# Side-chain changes in a nanobody designed against RsfS

The target is the bacterial ribosomal silencing factor RsfS.

Target sequence: MTVKKTQKAEQDTDKSIELYVNAVLGKKALNIVALDVRGLTSVADFFIVCSGRSNRQVAAIADFVERTLKKAGIKPLSVEGKNEGLWVLLDYGDVIIHVFYETVRKFYDLEGLWSDAKRVVTDSMTEKTNNIGESEIYVE

Starting nanobody, numbered sequentially along the chain: EVQLVESGGGLVQPGRSLTLSCAASGFTISDMLMGWYRQAPGKQRELVAAIYGSMIFYADSVKGRFTISRDNAKNSIYLQMNSLRPEDTALYYCAALDLETDETYWGQGTQVTVSS

Predicted structure:
């Protein structure tokens, strides 16, 4: 019970964002990074950052994430940028999902923008890494 | 002709403030992705602050001290830099991403030096 309780608490932290990560993974988003921003900003606990190869794919990823989370009873506080498909921000309160067109992501150099944030790895990200290579999730 | 012109740099003492301006001509910034970058001697260029529509991001090292803003009527962006530190010393660049060509445009830069 002690080991299960400890694993459940760690998995509950990972499970708190796992649903969001799974939604992003379900539409073949690229270069997925989850960031723990607690203590760095007051606007959220976690950022999930990913990319699409076109503005149309970016919008499709955002639509899919919204629909997937709605089925789980989770609605966003706001959605910005979806019509343009260049940088979509899905604000779920504790979690903010950023979907970038790849060129825009490179322009901003996101690793420099949030360089102090700790990377978070979930079970789903580990399974995806094993299937397609670790660098595709953590490197742009 | 497309131009980005930065101004407002200078020599200031630690703890003081500066406001940088970037005036764009030859294109309209309201639809562009804009950012402030800086480069200290011998270091890589780094993003300081980014603005796109209502979305604003800051590098962790400047959060709470710097504020980026945009004035679409003047086709300009600004960087208010408060509580300046010696480590903020750098050449500061305005940059714009042209999404039609995927090209990045850079200004010539304005020097900020924070020293006693």
């Amino acid at each position: 019970m002690t080991v299960k309780k400890t694993q459940k608490a760690e998995q509950d932290t990972d499970k708190s964002i796992e649903l969001y990560v799974n939604a992003v993974l379900g539409k073949k988003a690229l270069n997925i990074v989850a960031l723990d921003v607690r203590g760095l900003t007051s606007v959220a606990d976690f950022f999930i950052v990913c990319s699409g190869r076109s503005n149309r794919q970016v919008a499709a990823i955002a639509d899919f994430v919204e629909r997937t989370l709605k089925k789980a009873g989770i609605k966003p506080l706001s959605v910005e940028g979806k019509n343009e498909g260049l940088w979509v921000l899905l604000d779920y309160g504790d979690v903010i999902i950023h979907v970038f067109y790849e060129t825009v992501r490179k322009f901003y150099d996101l690793e420099g923008l949030w360089s102090d944030a700790k990377r978070v790895v979930t079970d789903s990200m580990t399974e995806k890494t094993n299937n397609i290579g670790e660098s595709e999730i953590y490197v742009e | 002709e497309v131009q980005l012109v930065e101004s407002g740099g200078g020599l200031v003492q630690p703890g003081r403030s500066l406001t940088l301006s970037c005036a764009a001509s030859g294109f309209t910034i309201s639809d562009m992705l804009m950012g402030w970058y800086r480069q200290a001697p011998g270091k890589q260029r780094e993003l300081v602050a980014a603005i796109y529509g209502s979305m604003i991001f800051y590098a962790d090292s400047v959060k709470g001290r710097f504020t980026i803003s945009r004035d679409n009527a003047k086709n300009s962006i600004y960087l208010q830099m408060n509580s300046l530190r010696p480590e903020d010393t750098a050449l500061y660049y305005c940059a714009a991403l042209d999404l039609e060509t995927d090209e990045t445009y850079w200004g010539q830069g304005t020097q900020v030096t924070v020293s006693s």

All structures and outcomes described here are computed, and remain plausible predictions that no measurement has verified.

## Round 1: A95G

The first change removes the methyl group of Ala95 in the binder's CDR3. The model cannot place the starting design reliably on RsfS, so the alanine's contacts are unknown. For the A95G variant, the predicted binding affinity improves greatly, and it becomes the parent, the design on which further changes are made.

Gly95 only grazes target Phe107, too little to explain the gain. Glycine may instead give CDR3 room or flexibility to settle against the target.

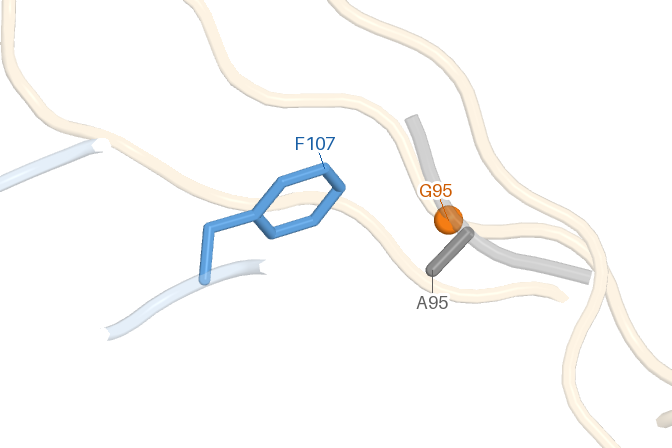
A95G beside target Phe107, with the old side chain in gray, the new residue in orange and the target in blue. These views use one predicted model apiece and draw its polar contacts as dashes; some don't hold up in repeat predictions, and the text doesn't count them.

## Round 2: F57I

Binder Phe57, in CDR2, rests against target Trp87 and is changed to isoleucine. Given F57I, the model expects greatly diminished binding, and the parent is kept.

The variant has no dependable binding position. Isoleucine is still hydrophobic, but its branched side chain probably cannot replace a flat ring against the tryptophan.

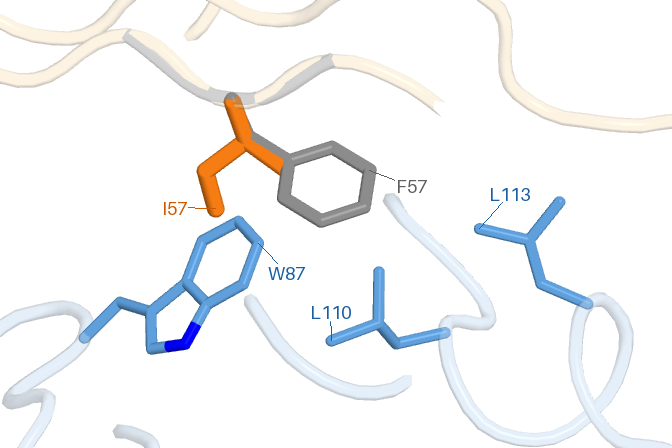
F57I laid onto the parent's pose, with target Trp87, Leu110 and Leu113.

## Round 3: M55S, F57Y and G95A

In the binder's CDR2, Met55 lies against target Glu80 and Gly81, and Phe57 against Trp87. They become serine and tyrosine, while Gly95, near target Phe107, returns to alanine. When these changes are modeled together, the complex is destabilized, so none is carried forward.

Ser55 only brushes target Glu84, Tyr57 meets Trp87 and Leu110, and Ala95 meets Phe107. Binder Asp102 gains hydrogen bonds to target Tyr101 and Thr103, but those from the binder's Met34 backbone to Tyr108 and Asp60 to Thr41 disappear, as does binder Trp106's contact with Phe107. The nanobody appears to shift, though this round alone cannot single out a cause.

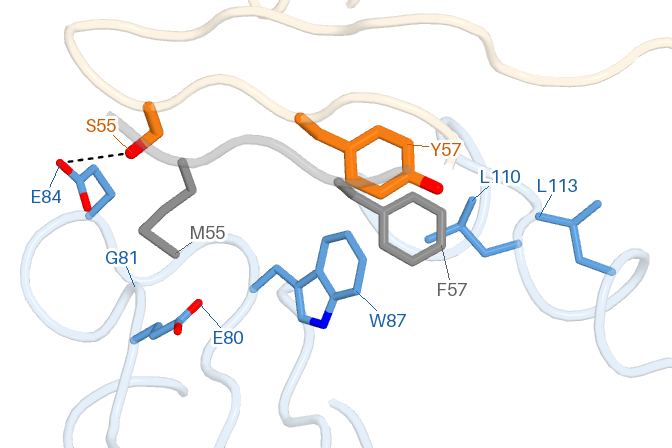
F57Y and M55S with target Glu80, Gly81, Glu84, Trp87, Leu110 and Leu113.

## Round 4: S54R

Binder Ser54, in CDR2, hydrogen-bonds to target Glu84 and is replaced by arginine. According to the prediction, S54R makes the binder worse at holding the target, and serine stays.

Although arginine could in principle pair with the glutamate, Arg54 finds no lasting partner. The spacing likely suits a short hydroxyl side chain better than a long, charged one.

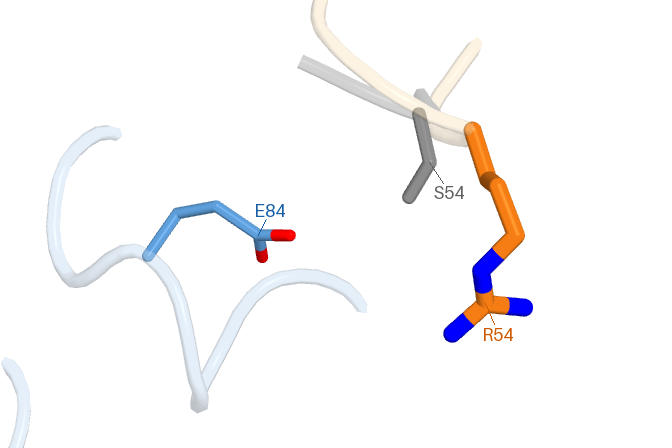
S54R and target Glu84.

## Round 5: L97R

Binder Leu97, in CDR3, sits against target Thr103, Val104 and Phe107. The L97R variant is compared with the parent, and its predicted binding is judged far worse. Leucine is retained.

The model no longer settles on a bound arrangement. A likely reason is the cost of burying a charge against this largely nonpolar stretch of helix.

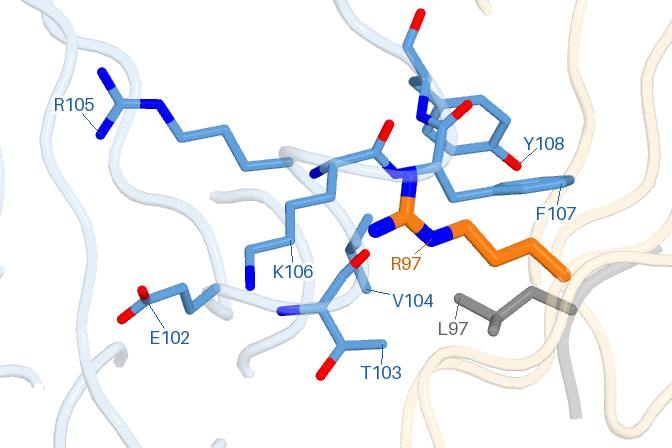
L97R laid onto the parent's pose, with target residues Glu102 through Tyr108.

## Round 6: F57Y

This change adds a hydroxyl to binder Phe57, the ring that contacts target Trp87. For the F57Y variant, the predicted affinity holds roughly steady, and the parent is unchanged.

Tyr57 keeps the Trp87 contact and also reaches target Leu110, consistent with the aromatic ring being what matters. The decline in round 3 therefore probably stems from M55S, G95A or the combination of changes.

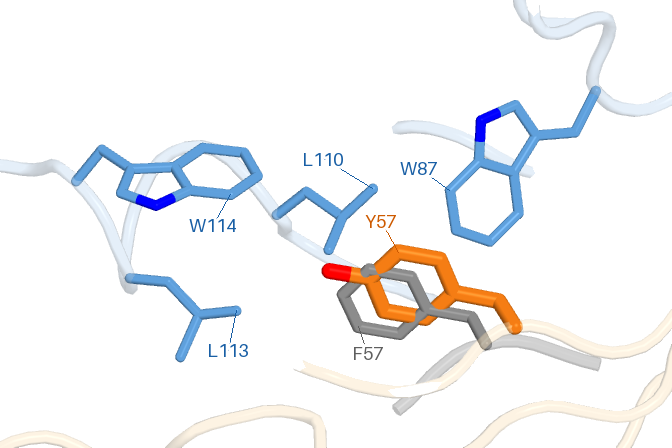
F57Y among target Trp87, Leu110, Leu113 and Trp114.

## Round 7: L97Y

Tyrosine replaces binder Leu97 against target Thr103, Val104 and Phe107. Given L97Y, the model expects essentially unaltered binding, and the change is not adopted.

Tyr97 touches Thr103 and Phe107 and hydrogen-bonds to Thr103, but gives up Val104. Binder Tyr52 also gains a hydrogen bond to the backbone of target Trp87. The gains and the loss may offset one another, and the site seems to accept an uncharged ring much more readily than arginine.

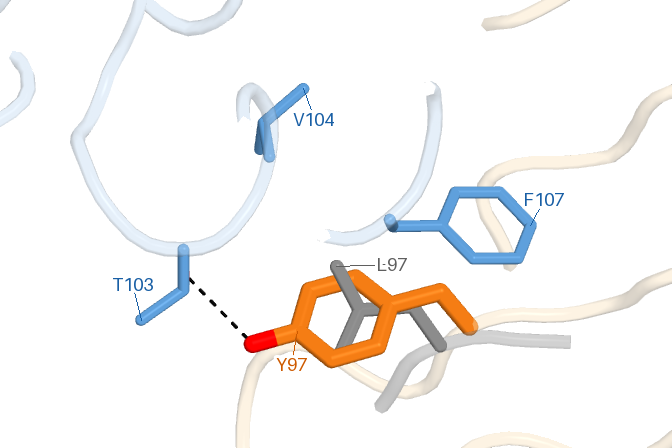
L97Y with target Thr103, Val104 and Phe107.

## Round 8: Y52F

Binder Tyr52, in CDR2, contacts target Trp87 and Tyr108, and here loses its hydroxyl. When Y52F is modeled, the stability of the complex is about the same, so the parent stands.

Phe52 touches the same target residues, which suggests that the hydroxyl contributes little in this parent.

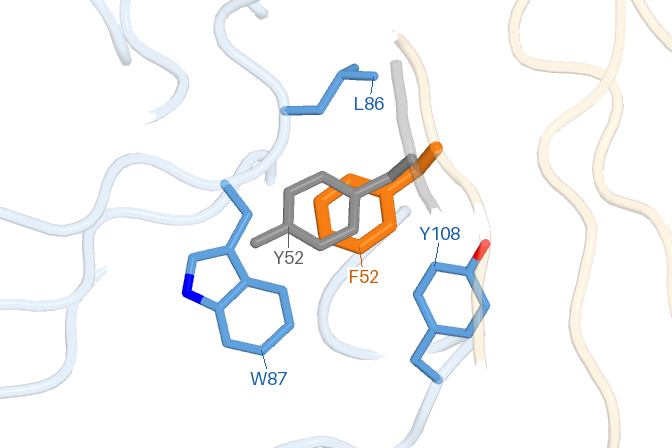
Y52F with target Leu86, Trp87 and Tyr108.

## Round 9: D102E

Binder Asp102, in CDR3, lies against target Thr103. Glutamate keeps its charge and adds one methylene group. According to the prediction, D102E makes the binder better at holding the target, and this variant becomes the parent.

Glu102 preserves the contact and adds a hydrogen bond to Thr103. The extra length probably brings the carboxylate within comfortable reach of the threonine's hydroxyl.

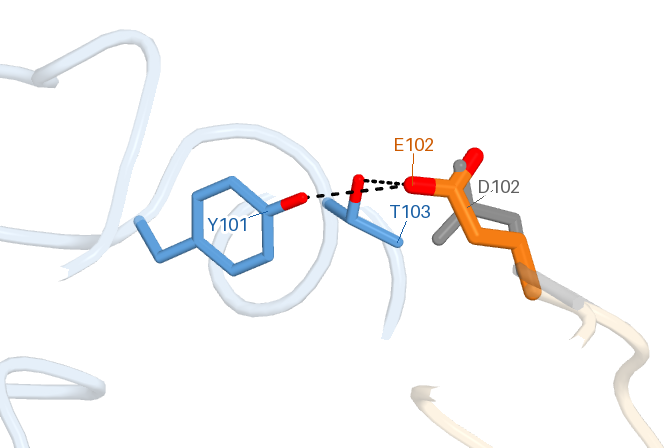
D102E with target Tyr101 and Thr103.

## Round 10: M55F, F57W and L99I

Binder Met55 touches target Glu80 and Gly81, Phe57 now touches Trp87 and Leu113, and Leu99 in CDR3 touches Leu86 and Tyr101. They become phenylalanine, tryptophan and isoleucine, respectively. Set against the parent, the variant is predicted to bind better, and all three changes are carried forward.

Phe55 adds target Trp87 to the methionine's contacts, Trp57 lies against Trp87 and Leu110, and Ile99 keeps the leucine's partners. Binder Tyr52 gains contacts with target Glu84 and Leu86, along with a hydrogen bond to the Trp87 backbone. Fuller aromatic packing around Trp87 is a plausible explanation, but the individual contributions cannot be separated.

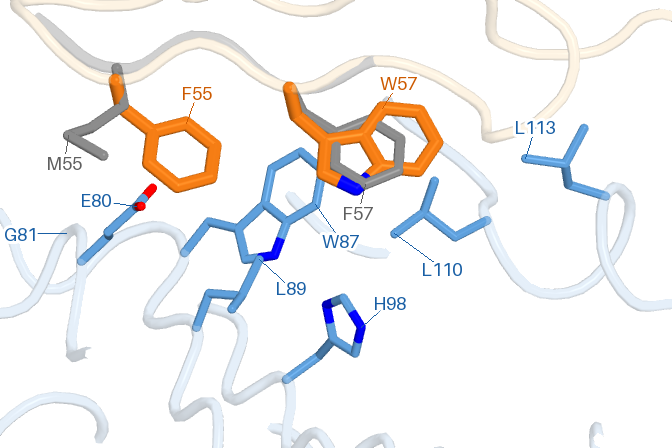
F57W and M55F with target Glu80, Gly81, Trp87, Leu89, His98, Leu110 and Leu113.

## Round 11: L97Y, I99A and T104W

Three residues of the binder's CDR3 change together. Leu97, against target Thr103, Val104 and Phe107, becomes tyrosine; Ile99, against Leu86 and Tyr101, becomes alanine; and Thr104, against Phe107, becomes tryptophan. For this variant, the predicted affinity declines sharply, and the parent is kept.

No trustworthy complex emerges from which to read contacts. Since L97Y alone is tolerated in an earlier parent, suspicion falls on lost packing at position 99, added bulk at 104, or crowding between two new rings near target Phe107.

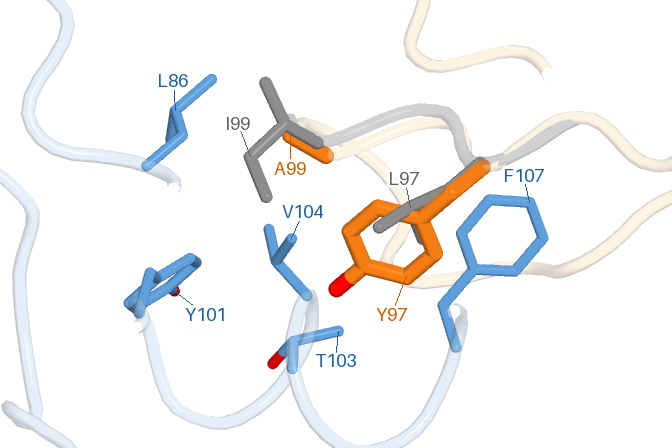
L97Y and I99A laid onto the parent's pose, with target Leu86, Tyr101, Thr103, Val104 and Phe107.

## Round 12: I29V, F55S and W57F

Binder Ile29, a CDR1 residue without persistent target contact, becomes valine. Phe55, against target Glu80, Gly81 and Trp87, becomes serine, and Trp57, against Trp87 and Leu110, becomes phenylalanine. Given these changes, the model expects diminished binding, and they are set aside.

Val29 likewise has no stable partner. Phe57 contacts target Trp87, Leu89, Leu110 and Leu113, but Ser55 merely skims Gly81. Binder Leu47 loses target Leu110, and binder Tyr52 loses Glu84 and Leu86. Both variants with Ser55 fare worse, hinting that this position needs bulk, although neither tests the serine alone.

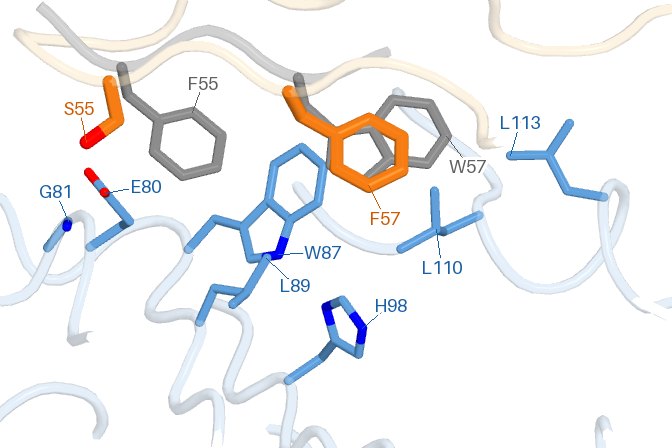
W57F and F55S with target Glu80, Gly81, Trp87, Leu89, His98, Leu110 and Leu113.

## Round 13: T104G

This change removes the side chain of binder Thr104, which leans on target Phe107. When T104G is modeled, the complex is about as stable as before, and threonine remains in the parent.

Gly104 makes no consistent contact. Elsewhere, binder Phe55 gains target Leu89, while binder Tyr52 stops packing against Trp87. The threonine's contact appears dispensable, perhaps because other binder residues also cover Phe107.

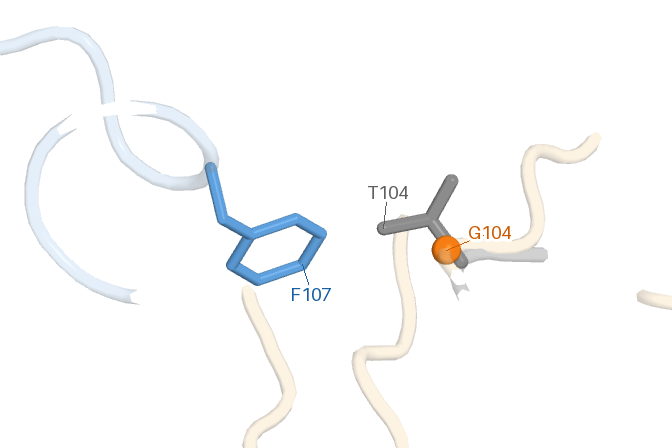
T104G beside target Phe107.

## Round 14: Y52V

Binder Tyr52 now contacts target Glu84, Leu86 and Trp87 and hydrogen-bonds to the Trp87 backbone. It is replaced by the smaller valine. According to the prediction, Y52V makes the binder better at holding the target, and the variant becomes the parent.

Val52 nestles against target Leu86, Trp87 and Tyr108. The backbone of binder Ile51 gains a hydrogen bond to Tyr108 and binder Phe55 reaches Leu89, although binder Leu47 loses Leu110. With tyrosine and phenylalanine comparable in round 8, the benefit may come from a compact side chain that lets CDR2 seat more closely.

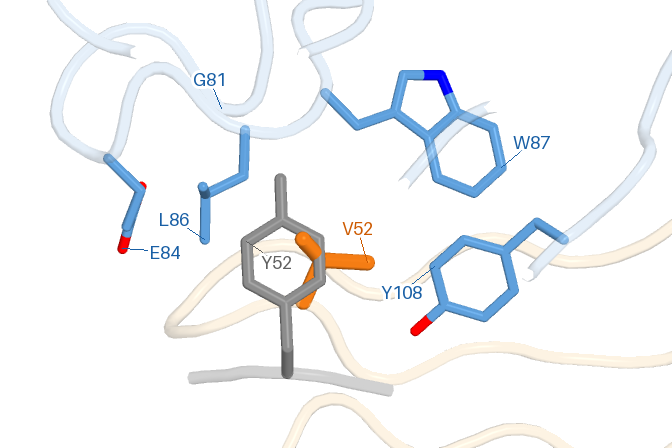
Y52V with target Gly81, Glu84, Leu86, Trp87 and Tyr108.

## Round 15: L33F

Binder Leu33, in CDR1, sits among target Leu86, Val104 and Tyr108. The L33F variant is weighed against the parent, and its computed binding is far worse, so leucine stays.

Phe33 retains Leu86 and Val104 but loses Tyr108. The rigid ring probably fits this space poorly and may disturb the packing around Tyr108, which several other binder residues share.

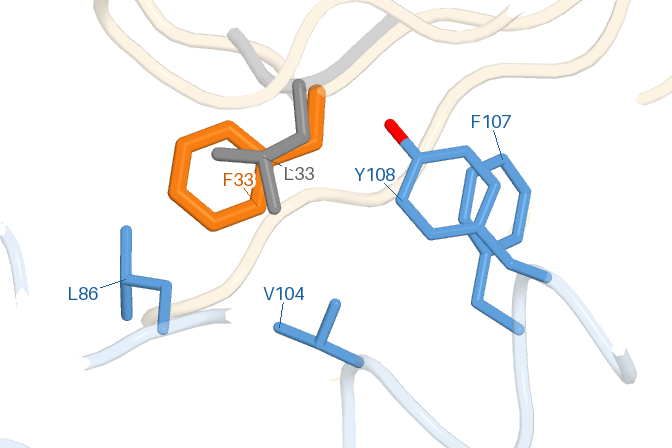
L33F with target Leu86, Val104, Phe107 and Tyr108.

## The design with Y52V, M55F, F57W, A95G, L99I and D102E

The best design overall is the variant from round 14. It is predicted to bind far better than the starting nanobody, and its interface is modeled with confidence.

Final sequence: EVQLVESGGGLVQPGRSLTLSCAASGFTISDMLMGWYRQAPGKQRELVAAIVGSFIWYADSVKGRFTISRDNAKNSIYLQMNSLRPEDTALYYCGALDIETEETYWGQGTQVTVSS

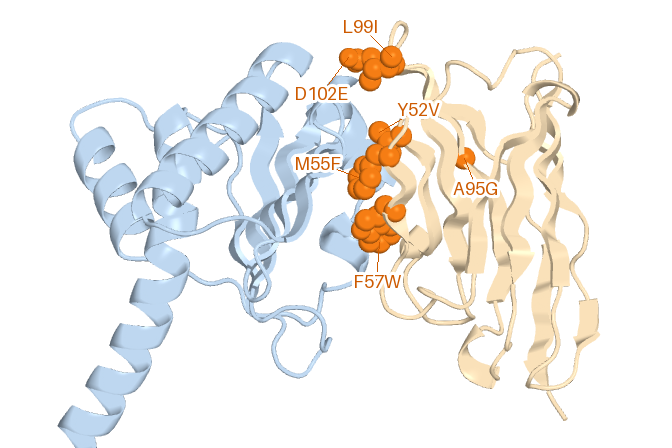
The whole complex, with RsfS in pale blue, the nanobody in pale orange and the side chains that differ from the start as orange spheres.

## What RsfS wants from a binder

The predictions favor a binder that covers the nonpolar surface around target Trp87, Phe107 and Tyr108 with side chains of suitable size. Around Trp87, they favor an aromatic ring at binder position 57, probably a bulky hydrophobic residue such as phenylalanine at 55, and a compact valine at 52. Binder Leu33, Leu97 and Ile99 supply aliphatic packing across target Leu86, Tyr101, Val104, Phe107 and Tyr108, with support nearby from framework residues Tyr37, Leu47 and Trp106. Glycine is preferred at binder position 95 despite making almost no contact, whereas the side chain at 104 appears optional.

Favored polar contacts seem to depend on reach: a short serine at binder position 54 for target Glu84, and a longer glutamate at 102 for Tyr101 and Thr103. The best model also has hydrogen bonds from the backbones of binder Met34 and Ile51 to target Tyr108, from binder Tyr37 to the Phe107 backbone, and from binder Asp60 to Thr41.

The predictions disfavor arginine at binder position 54 or 97, isoleucine at 57 and phenylalanine at 33. Serine at 55, alanine at 99 and tryptophan at 104 also warrant caution, although the evidence against them comes only from combined changes.